Side-chain substitutions in a minibinder against RicR

The target is RicR, a copper-sensing transcriptional repressor.

Target sequence: MTAAHGYTQQKDNYAKRLRRVEGQVRGIARMIEEDKYCIDVLTQISAVTSALRSVALNLLDEHLSHCVTRAVAEGGPGADGKLAEASAAIARLVRS

Starting binder, 64 residues: MSIKEKAEELAKLLMEYAKNPKKAEEILEILRKILKLLEEGTEENKEFINYFSKYVDKVIKERQ

The site on RicR is almost entirely helical. It includes one stretch from Arg53 to Ala73 and another from Ala79 to Val94, both largely nonpolar with a few charged and polar side chains. The binder meets them mainly through its helices 2 and 3. Every structure and outcome described here is computed rather than measured. Each round makes one mutation in the running best, which at first is the starting binder.

Round 1. Tyrosine in place of Leu38, on helix 2, weakens predicted binding. The leucine rests against target Leu57, Leu93 and Val94 and has a backbone hydrogen bond to Arg53. The variant cannot be placed reliably on the target, perhaps because a large ring with a polar tip fits poorly among those aliphatic side chains. Leucine stays.

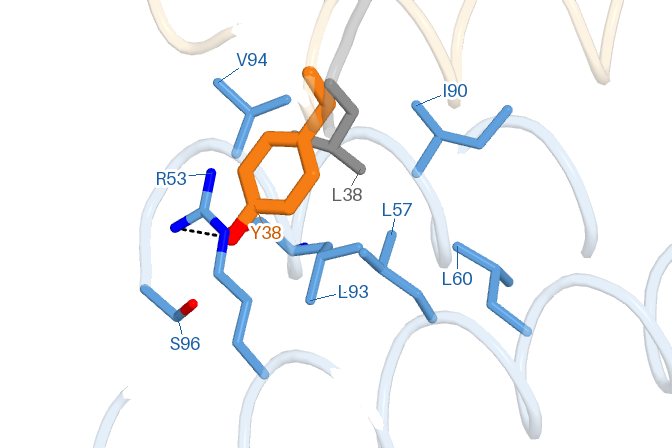
Tyrosine (orange) in place of Leu38 (gray), with target residues in blue, including Arg53, Leu57, Leu93 and Val94. Dashes in these pictures mark polar contacts in a single prediction; a bond that most other predictions lack is treated as absent in the text.

Round 2. Valine in place of Glu39, on helix 2, is far inferior by the score. The glutamate lies against target Leu57, whereas the variant yields no trustworthy model of the complex. Valine's shorter reach or lower helix propensity may be responsible, but the one contact does not explain so large a loss.

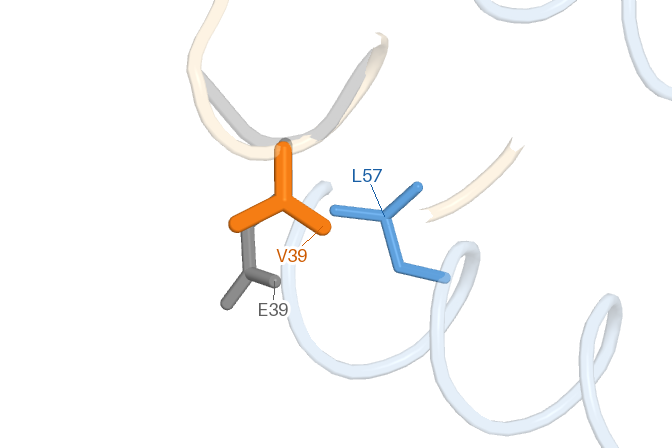
Valine in place of Glu39, with target Leu57.

Round 3. Leucine in place of Ser53, on helix 3, is predicted to boost binding greatly. Serine offers only a backbone hydrogen bond to target Ser87, while leucine nestles against Ser87, Ile90 and Ala91. It probably covers nonpolar surface that the small, polar serine leaves open. This variant becomes the running best.

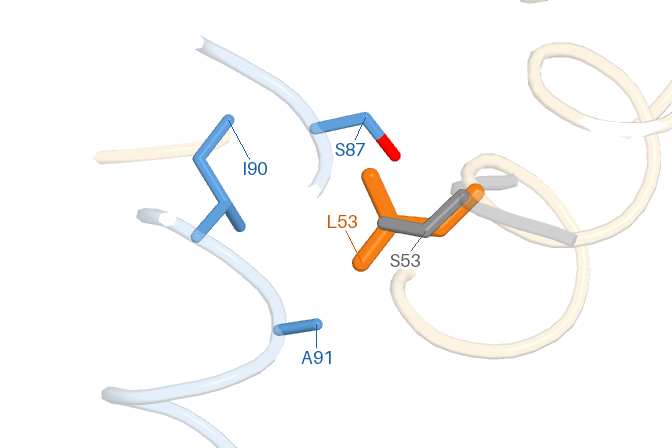
Leucine in place of Ser53, with target Ser87, Ile90 and Ala91.

Round 4. With glutamate in place of Ile60, on helix 3, predicted binding is much weaker. Isoleucine touches target Asp80, Leu83 and Ala84. Glutamate keeps only Ala84, and binder Asp57 loses its hydrogen bond to target Ser87. The likely costs are lost hydrophobic packing and a negative charge brought close to Asp80.

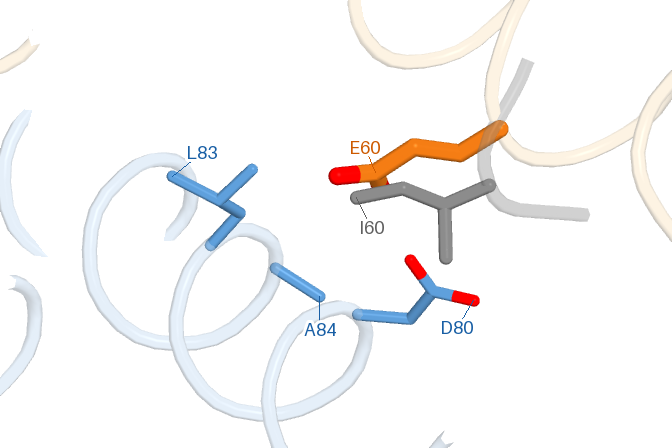
Glutamate in place of Ile60, with target Asp80, Leu83 and Ala84.

Round 5. Valine in place of Ile27, on helix 2, is superior by the score. In the running best, isoleucine only grazes target Val68 and Leu83; valine instead sits against Val72. Nearby, binder Pro21 gains contact with target Ala73, and binder Ala24 with target Thr69 and Ala73. The smaller side chain seems to let this end of the helix settle closer. Val27 is carried forward with Leu53.

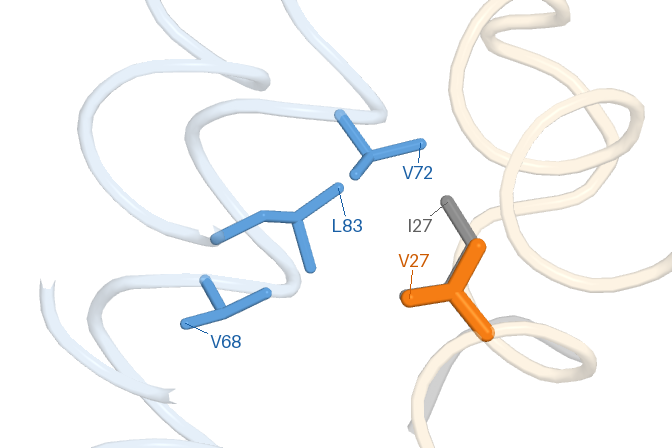
Valine in place of Ile27, with target Val68, Val72 and Leu83.

Round 6. Tryptophan in place of the new Val27 is predicted to diminish binding. The ring trades target Val72 for Val68, Ala71 and Leu83, and binder Leu28 also picks up Val68. However, binder Pro21 loses target Ala73, and binder Ala24 loses target Thr69 and Val72. Bulk here appears to prop the start of helix 2 away from the target, so valine remains.

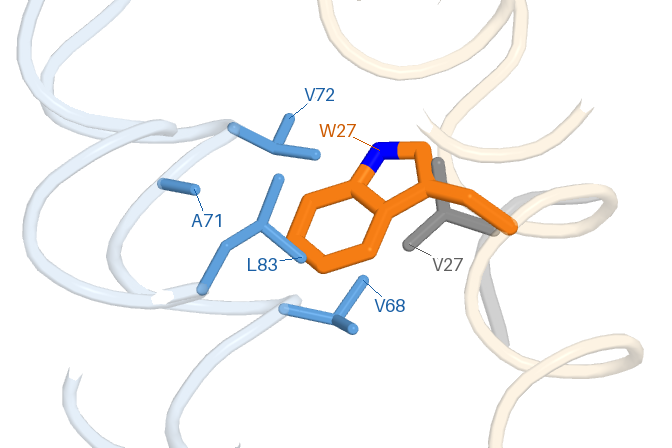
Tryptophan in place of Val27, with target Val68, Ala71, Val72 and Leu83.

Round 7. Isoleucine in place of Asn20, in the loop before helix 2, leaves predicted binding about the same. Either residue merely brushes target Val72, so the added hydrophobic surface presumably has little to bury itself against. The mutation is not kept.

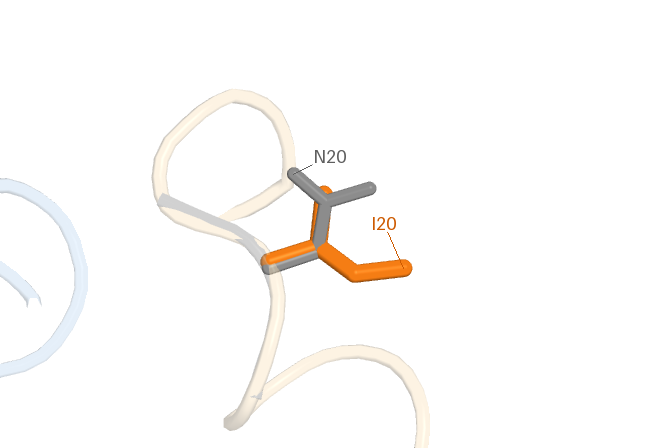
Isoleucine in place of Asn20, with no target residue close enough to draw.

Round 8. Glycine in place of Ala18, on helix 1, is predicted to be harmless. Alanine and glycine alike make only marginal contact with target Val72, Ala79 and Leu83, suggesting that the methyl group adds little to the interface. The running best is unchanged.

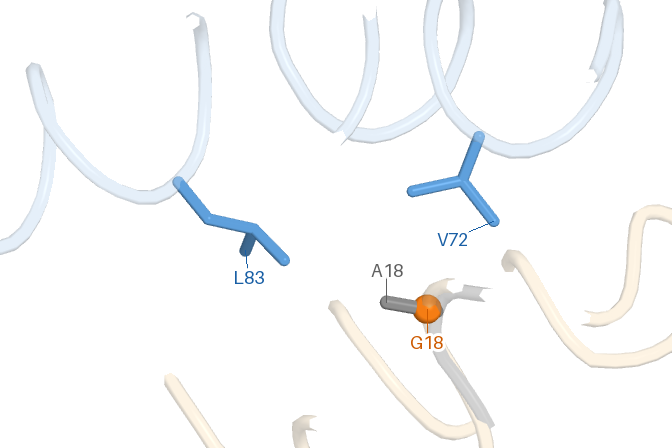
Glycine in place of Ala18, with target Val72 and Leu83.

Round 9. Leucine in place of the same Ala18 is about level by the score. It reaches target Val72, Ala79, Asp80 and Leu83, and binder Leu14, Leu31 and Val56 also come to rest on target Leu83. The contacts do not explain why this extra packing brings no gain. Alanine is retained.

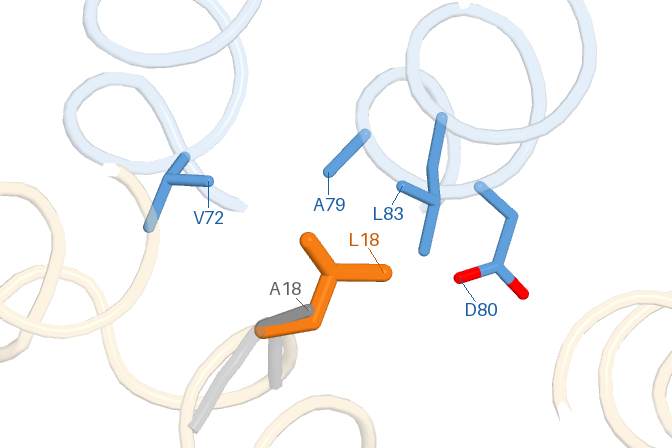
Leucine in place of Ala18, with target Val72, Ala79, Asp80 and Leu83.

Round 10. Glutamine in place of Ile34, on helix 2, is predicted to be very harmful. Isoleucine presses against target Ile90, but glutamine finds no steady partner and the binder shifts. Although binder Glu39 gains target Arg53, binder Pro21 loses target Ala73 and binder Ala24 loses target Thr69 and Val72. The hydrophobic pairing of the two isoleucines may therefore help position the whole helix.

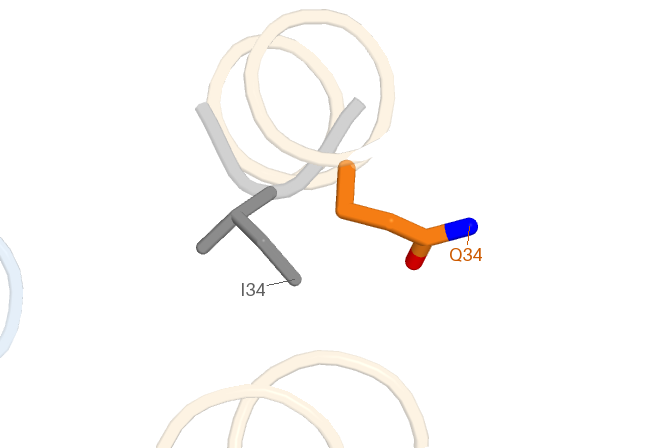
Glutamine in place of Ile34, with the old binder laid onto the new pose and no target residue near enough to draw.

Round 11. Glutamine in place of Asp57, on helix 3, makes little difference to predicted binding. Aspartate hydrogen-bonds to target Ser87, whereas glutamine just skims Ala84 and Ser87. That bond appears dispensable, possibly because water can satisfy the same groups. Aspartate stays.

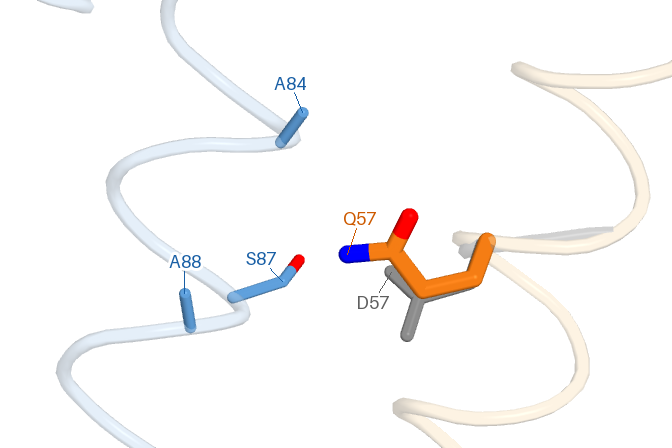
Glutamine in place of Asp57, with target Ala84, Ser87 and Ala88.

Round 12. Alanine in place of Leu53 is inferior by the score. Packing against target Ser87, Ile90 and Ala91 gives way to the backbone hydrogen bond to Ser87 seen with serine, and binder Leu35 loses target Ile90. Since alanine is nonpolar and favors helices, the missing ingredient is probably size.

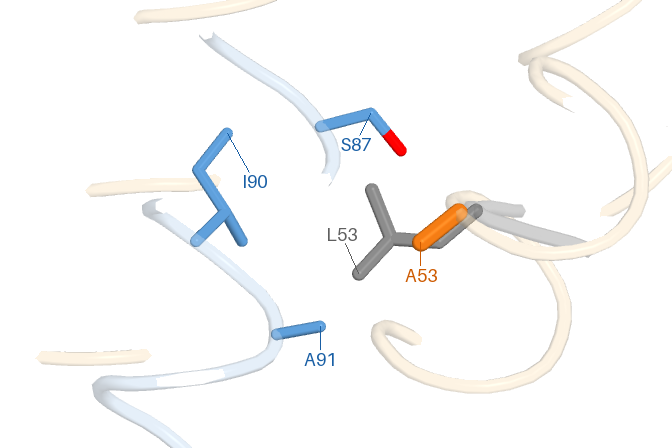
Alanine in place of Leu53, with target Ser87, Ile90 and Ala91.

Round 13. Arginine in place of Ile49, on helix 3, is predicted to diminish binding sharply. Isoleucine leans on target Val94, and with arginine no dependable arrangement of the two chains emerges. A long, charged side chain is plausibly hard to accommodate against this nonpolar patch.

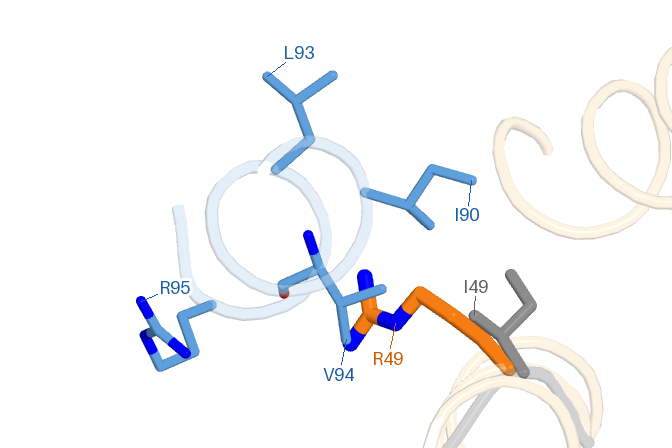
Arginine in place of Ile49, with the variant laid onto the earlier design's pose beside target Ile90, Leu93, Val94 and Arg95.

Round 14. With isoleucine in place of Asn50, on helix 3, predicted binding is essentially unchanged. A glancing contact with target Val94 becomes a full one. Binder Leu38, Lys46 and Ile49 already touch that valine, which may leave little to gain. Asparagine is retained.

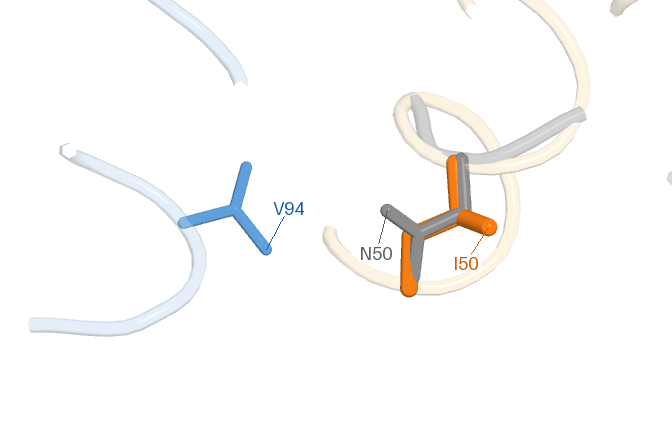
Isoleucine in place of Asn50, with target Val94.

Round 15. Histidine in place of Arg63, near the end of helix 3, is predicted to be harmless. Arginine forms a salt bridge with target Asp80, while histidine lies against the same residue and hydrogen-bonds to it. Either kind of polar pairing seems adequate, and the running best keeps arginine.

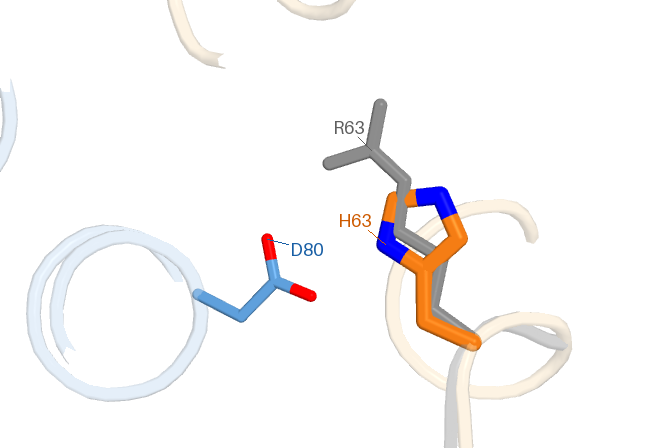
Histidine in place of Arg63, with target Asp80.

Round 16. Isoleucine in place of Leu53 is neither superior nor inferior by the score. It holds target Ile90 and Ala91 but gives up Ser87, and binder Leu35 again loses target Ile90. Comparison with alanine suggests that what matters is a side chain large enough to cover Ile90 and Ala91 itself. Leucine stays.

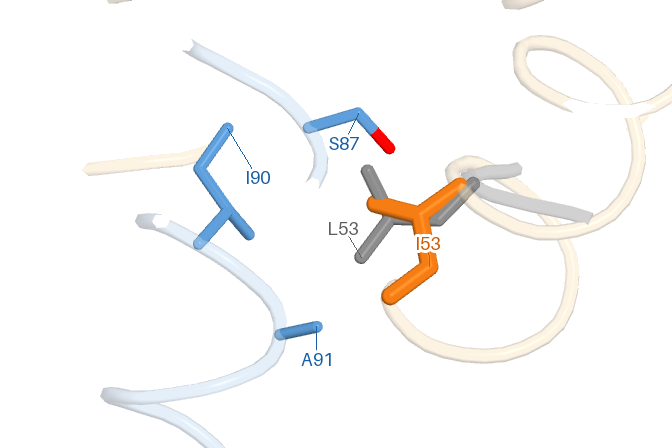
Isoleucine in place of Leu53, with target Ser87, Ile90 and Ala91.

Round 17. Arginine in place of Tyr17, on helix 1, has no clear effect on predicted binding. Tyrosine scarcely reaches target Val72, and arginine makes no consistent target contact. The charge is probably tolerated because this position lies at the margin of the interface. It is not carried forward.

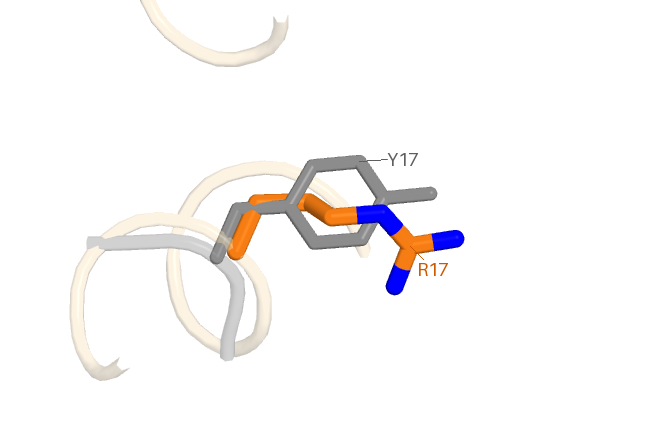
Arginine in place of Tyr17, with no target residue close enough to draw.

Round 18. Alanine in place of Pro21, in the loop before helix 2, is roughly equal by the score. Proline touches target Ala73 and Gly75, and alanine retains only Ala73. Neither the rigid ring nor the contact with Gly75 appears essential. Proline remains.

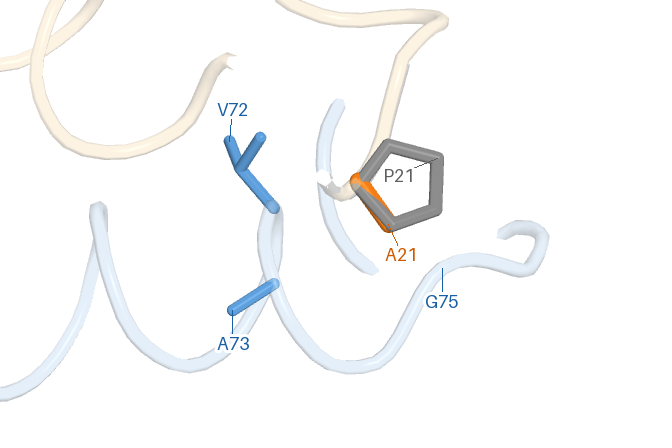
Alanine in place of Pro21, with target Val72, Ala73 and Gly75.

The best design overall comes from round 5, with leucine in place of Ser53 and valine in place of Ile27. It is far superior to the start by the score, and its interface is predicted with confidence.

Final sequence: MSIKEKAEELAKLLMEYAKNPKKAEEVLEILRKILKLLEEGTEENKEFINYFLKYVDKVIKERQ

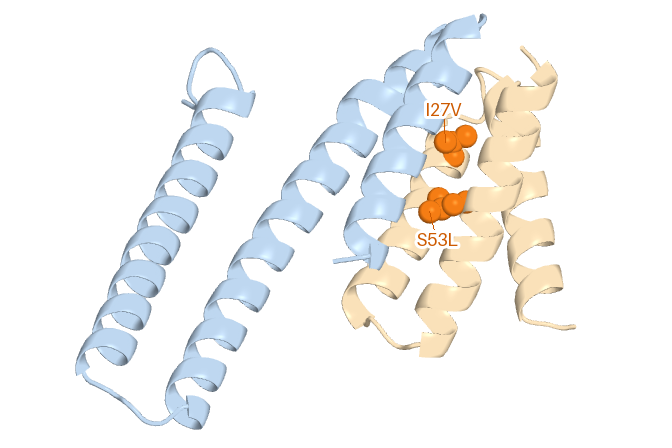
The final complex, with the target pale blue, the binder pale orange, and binder Val27 and Leu53 as orange spheres.

The predictions favor a binder that lays medium-sized aliphatic side chains along RicR's nonpolar helical surface. Binder Ile34, Leu38 and Ile49, together with leucine or isoleucine at position 53, cover the target patch formed by Leu57, Ile90, Ala91, Leu93 and Val94, while binder Ile60 covers target Leu83 and Ala84. At binder position 27, valine is preferred to the larger residues tried, and at 39, glutamate is strongly preferred to valine.

The changes to avoid are a polar or charged residue at binder position 34, 49 or 60, a bulky aromatic ring at 27 or 38, and a small side chain at 53. Positions 17, 18, 20, 21, 50, 57 and 63 tolerate the substitutions tried without benefiting from them. In these models, a well-fitted hydrophobic center counts for more than extra contacts around it.